Biochemist: A tryptophan stands out in a loop of this mostly helical site. Our target is a STAS domain-containing protein from Gammaproteobacteria: MLEIKQNGAVLQFVGELNCHTVVAHWPFKLLATMPKQAVFDLGGLLHVDTAGLAWLIQQLAKAQQLGISLKFQQMPEQLRSLANVSDVLALLPTD

The starting nanobody, numbered sequentially rather than by an antibody scheme, is: QVQLQESGGGLVQPGGSLRLSCAASGTTSISYGMGWYRQAPGKERELVASIFRGGFPVYAESVEGRFTISRDNVKNTLYLQMNSLKPEDTAMYYCRDYRTQSWGQGTQVTVSS

Structural biologist: All structures and binding effects here are presumably sensible guesses from a predictive model, not measurements. Initially, the binder's F52, F56 and V58 in CDR2 cover a patch around target A54, with F56 reaching that tryptophan, W26. In CDR3, Y98 rests on target V88 and L91, and R99 forms a salt bridge with target D87.

Biochemist: Each candidate makes swaps in the parent, the best binder so far. What about S31R+G33A in CDR1?

Structural biologist: The calculation disfavors it. Both original residues graze target D87, and G33 also grazes S86. The candidate has no reliable pose, so neither swap can be singled out.

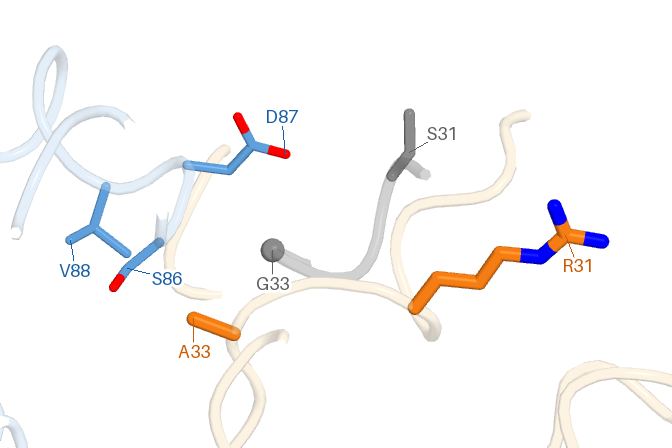
G33A and S31R near target S86, D87 and V88, with old side chains gray, new ones orange and target residues blue. Dashes in these pictures mark polar contacts in a single prediction; the description keeps to bonds found in a majority of the models.

Biochemist: And G55Y+R96Y?

Structural biologist: It is expected to reduce affinity. G55 in CDR2 only brushes target T50, and R96 in CDR3 brushes target L91. With two tyrosines, the placement becomes uncertain; perhaps the rings fit poorly.

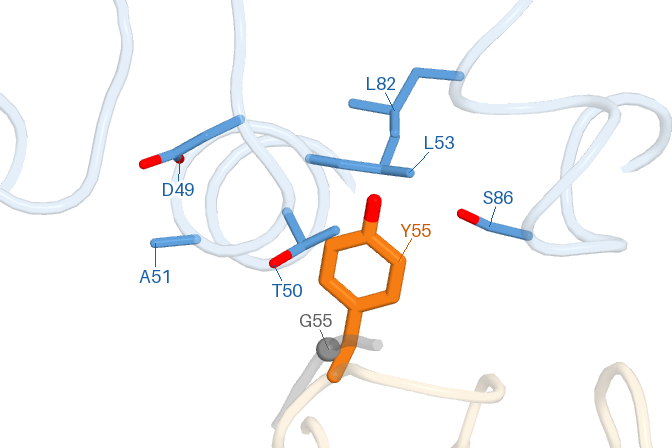
G55Y overlaid on the parent's pose, near target D49, T50 and A51.

Biochemist: How does G33I+G54D+F56Y fare?

Structural biologist: It is disfavored by the calculation, with no convincing pose. The parent's G54 backbone hydrogen-bonds to target T50, while F56 lies against target W26, A51 and A54. Added charge or bulk could disturb that fit.

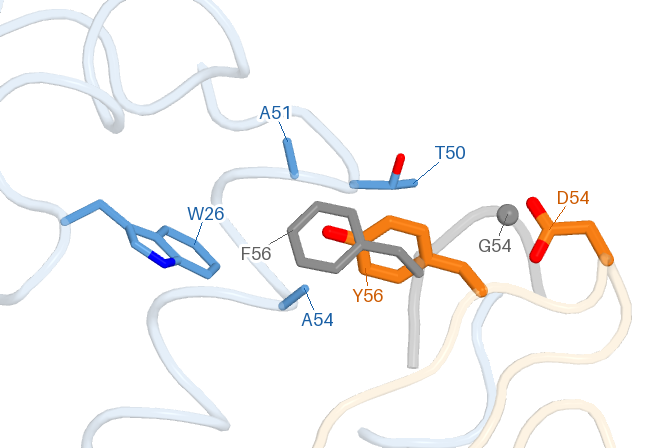
F56Y and G54D overlaid on the parent's pose, beside target W26, T50, A51 and A54.

Biochemist: What about R53S+G55R in CDR2?

Structural biologist: Affinity is expected to fall. R53 lightly touches target T50, V85 and S86, and G55 skims T50. Such faint contacts don't explain why the candidate lacks a dependable pose.

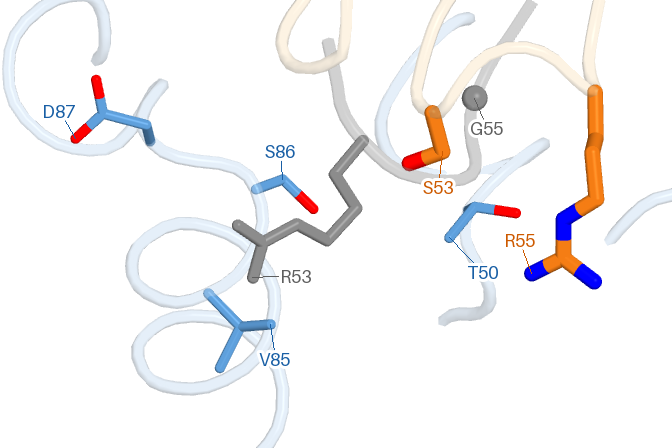
R53S and G55R near target T50, V85, S86 and D87.

Biochemist: And G33A+R53Y+Y98T?

Structural biologist: The calculation disfavors this candidate too, and cannot place it confidently. Threonine may be too short to cover target V88 and L91 as Y98 does, though either other swap could matter.

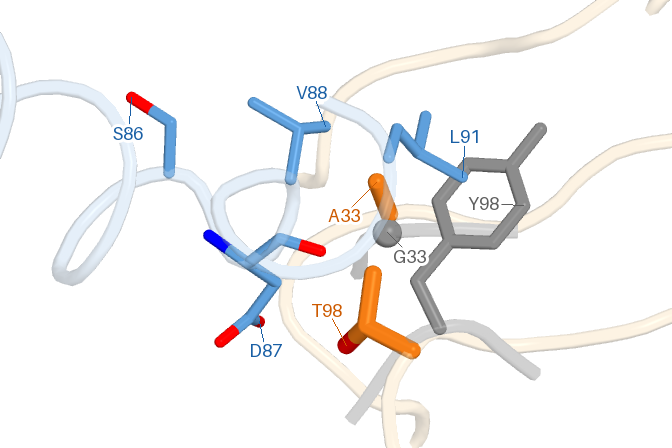
Y98T and G33A overlaid on the parent's pose, near target S86, D87, V88 and L91.

Biochemist: What does G54S+Y98F do?

Structural biologist: It is expected to enhance affinity greatly, and becomes the parent. F98 still covers target V88 and L91, whose nonpolar side chains may prefer a ring without a hydroxyl. S54 loses glycine's backbone bond to target T50, and F56 leaves W26. However, binder F52 gains T50, and R53 settles against target S86 with a backbone-to-backbone hydrogen bond. The two swaps share the credit.

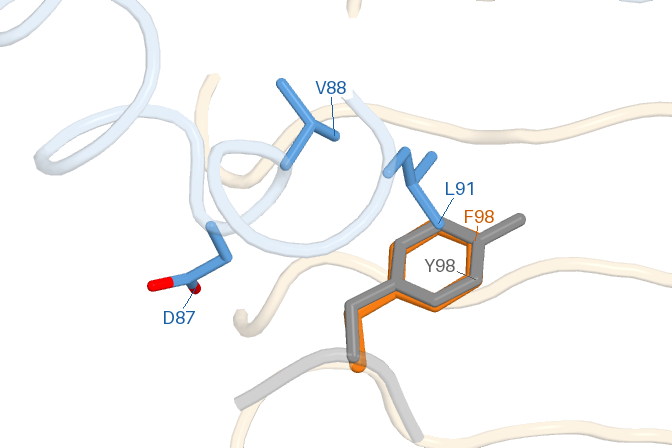
Y98F beside target D87, V88 and L91.

Biochemist: How about S50R+F52Y in CDR2?

Structural biologist: It is strongly disfavored by the calculation. Binder S50 just reaches target I57, while F52 nestles among target T50, L53, A54, I57, S86 and V88. No clear pose remains, possibly because this largely nonpolar area accommodates a charge or hydroxyl poorly.

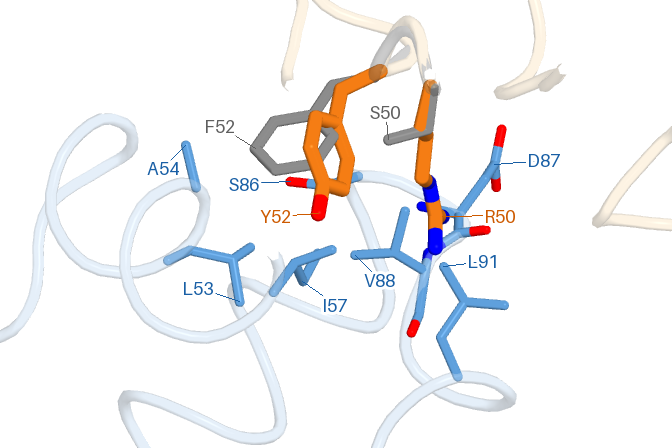
F52Y and S50R overlaid on the parent's pose, near target L53, A54, I57 and V88.

Biochemist: And Y32R+F52N?

Structural biologist: A large drop in affinity is expected, and the pose is unresolved. Y32 in CDR1 only skims target D87, so I suspect the exchange of F52's well-packed ring for a small amide, though that swap isn't isolated.

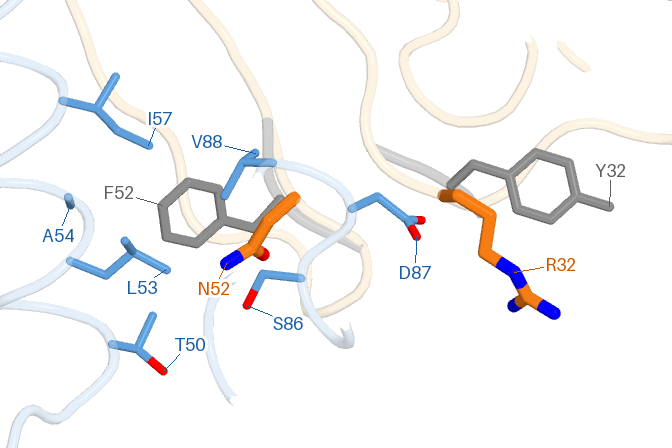
F52N and Y32R overlaid on the parent's pose, near target L53, I57, D87 and V88.

Biochemist: What about R99K alone?

Structural biologist: The calculation strongly disfavors it. In this parent R99 has no persistent target contact, and lysine keeps the charge, yet the candidate has no trustworthy pose. The contacts offer no explanation.

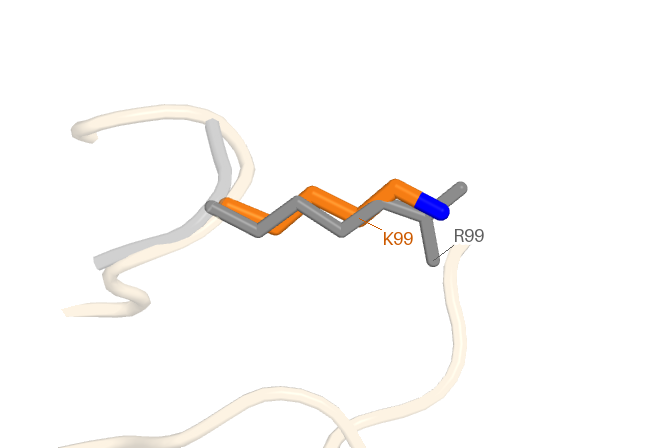
R99K overlaid on the parent's pose, with no target residue close enough to draw.

Biochemist: And V58S in CDR2?

Structural biologist: It is favored by the calculation and becomes the parent. Valine leans on target A54, I57 and Q58. Serine keeps the first two contacts and hydrogen-bonds to A54's backbone, which suggests a small hydroxyl suits this spot.

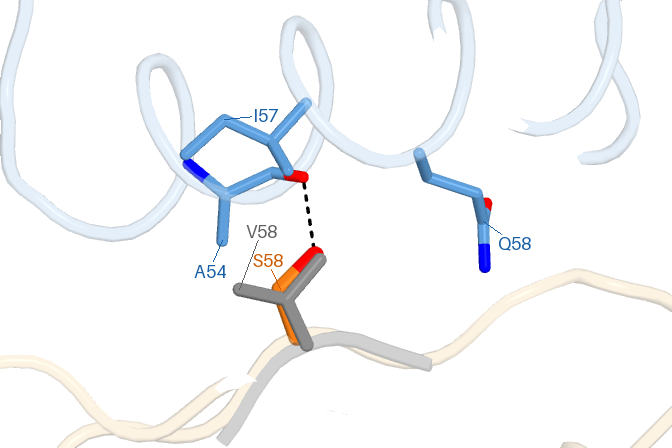
V58S beside target A54, I57 and Q58.

Biochemist: What happens with G33R+S50T+F52L?

Structural biologist: Affinity is expected to fall sharply, with no settled pose. G33's backbone now bonds to target D87, where arginine might crowd it. Binder S50 hardly reaches target I57, and leucine may fill F52's hollow less fully than a ring.

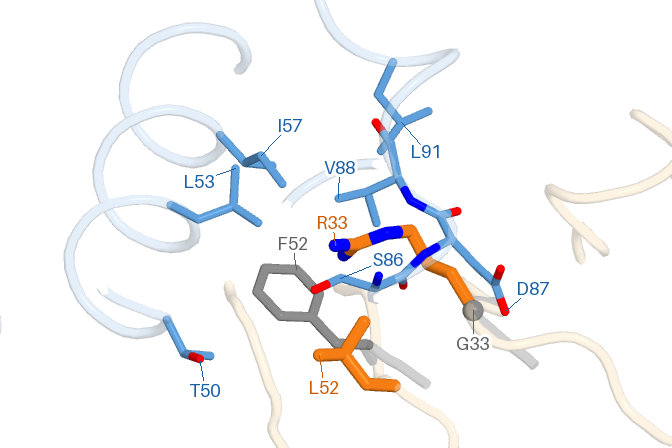
F52L and G33R overlaid on the parent's pose, near target L53, I57, S86 and D87.

Biochemist: And G33S+S50F+R99K?

Structural biologist: This is expected to enhance affinity, and all three swaps carry forward. S33 keeps the backbone bond to target D87 and adds hydrogen bonds to D87 and the S86 backbone. F50 spreads over target A54, I57 and Q58, which serine scarcely reached, and K99 rests against D87.

Elsewhere, binder S58 bonds to target Q58, while framework E44 bonds to target Q64 and L47 meets target A61. Binder R53 loses its S86 contacts and its packing against D87. Since R99K alone was disfavored, its effect appears to depend on context.

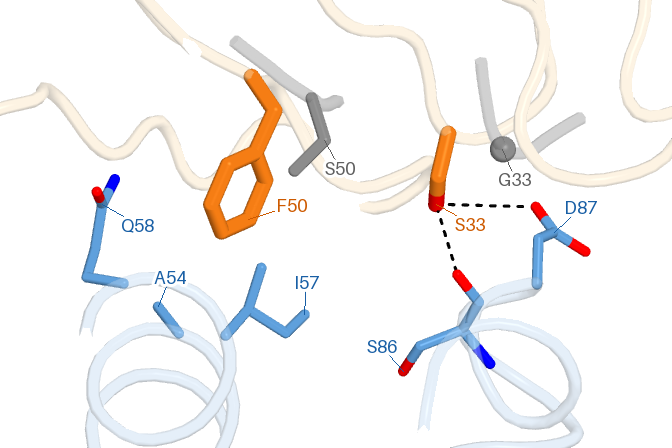
G33S and S50F beside target A54, I57, Q58, S86 and D87.

Biochemist: How does F52Q+K99H do?

Structural biologist: The calculation disfavors it heavily. Q52 hydrogen-bonds to target S86 and the T50 backbone, but gives up the ring's packing on L53, A54, I57 and V88. H99 stays against target D87 and adds a hydrogen bond, while binder F50 shifts from target A54 and Q58 toward V88. The new bonds apparently cannot repay the lost nonpolar contact.

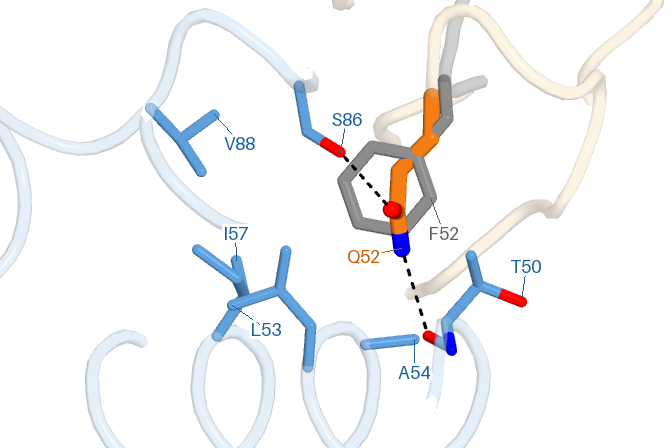
F52Q among target T50, L53, A54, I57, S86 and V88.

Biochemist: And F52V+Y59T+K99N?

Structural biologist: It is expected to reduce affinity substantially. T59 preserves the backbone bond to target Q58, and N99 still touches target D87, though binder S33 loses a bond there. V52 merely grazes target T50, so the vacated hollow is the likeliest cause.

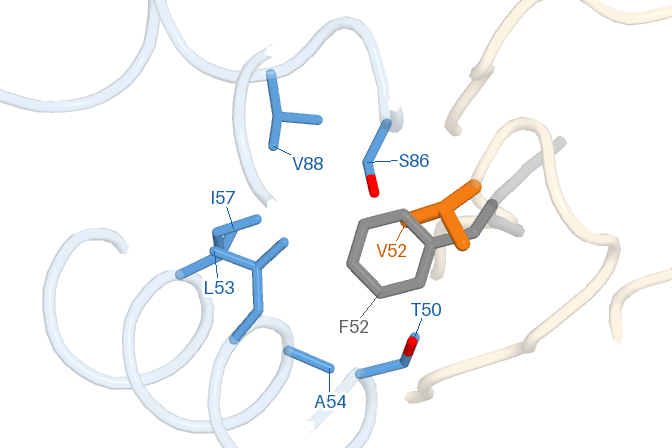
F52V among target T50, L53, A54, I57, S86 and V88.

Biochemist: What about R53V+S58T?

Structural biologist: It is strongly disfavored by the calculation, and its placement is unclear. Valine cannot make R53's salt bridge with target D87, and threonine's methyl might disturb S58's bond to target Q58. Either could contribute.

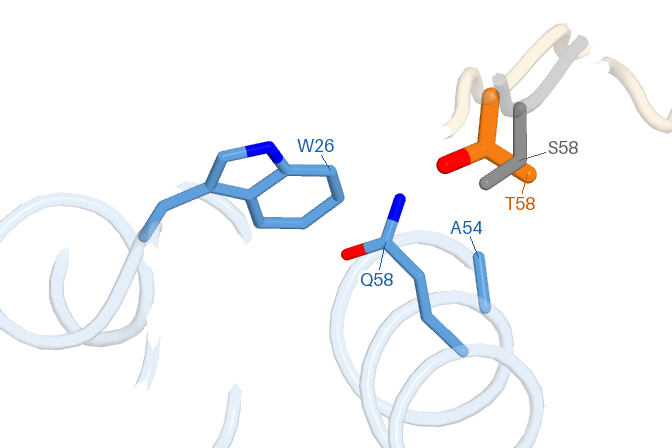
S58T near target W26, A54 and Q58.

Biochemist: And F50S+F56S?

Structural biologist: Expected affinity drops steeply, and no firm pose emerges. F50 covers target A54, I57 and Q58, and F56 covers target T50 and A51. Two serines probably leave too much of that helix bare.

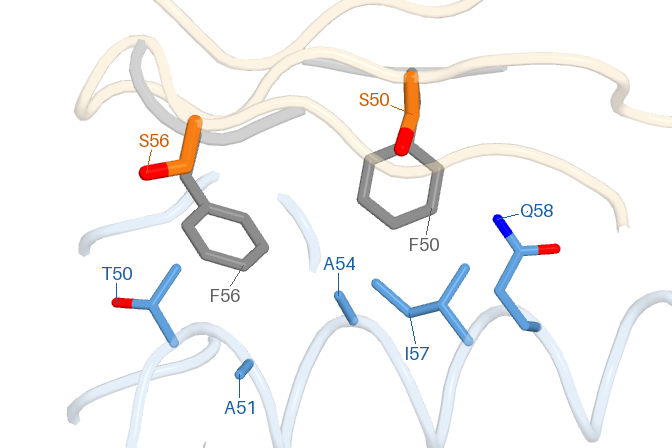
F50S and F56S overlaid on the parent's pose, near target T50, A51, A54, I57 and Q58.

Biochemist: Which design is best overall?

Structural biologist: The one with G33S+S50F+G54S+V58S+Y98F+R99K, which the calculation places confidently and favors far above the start: QVQLQESGGGLVQPGGSLRLSCAASGTTSISYSMGWYRQAPGKERELVAFIFRSGFPSYAESVEGRFTISRDNVKNTLYLQMNSLKPEDTAMYYCRDFKTQSWGQGTQVTVSS

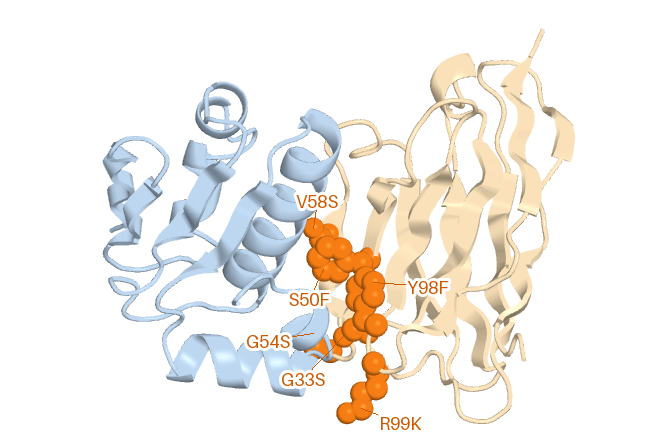
The final complex, with the target pale blue, the binder pale orange and changed side chains as orange spheres.

Biochemist: So what does this target want?

Structural biologist: The predictions favor a nonpolar center of phenylalanines. Binder F52 fills the hollow by target L53, I57 and V88, flanked by F50 and F56 along the helix and F98 over V88 and L91.

Around that center, they favor polar partners: a small serine at binder 33 and the positive R53 and K99 by target D87, and serine at binder 58 for target Q58. At the edges, the binder's framework meets target W26, P27, A61 and Q64.

They argue against replacing F52, shrinking the neighboring rings or putting bulk at binder 33, although those swaps always came with others.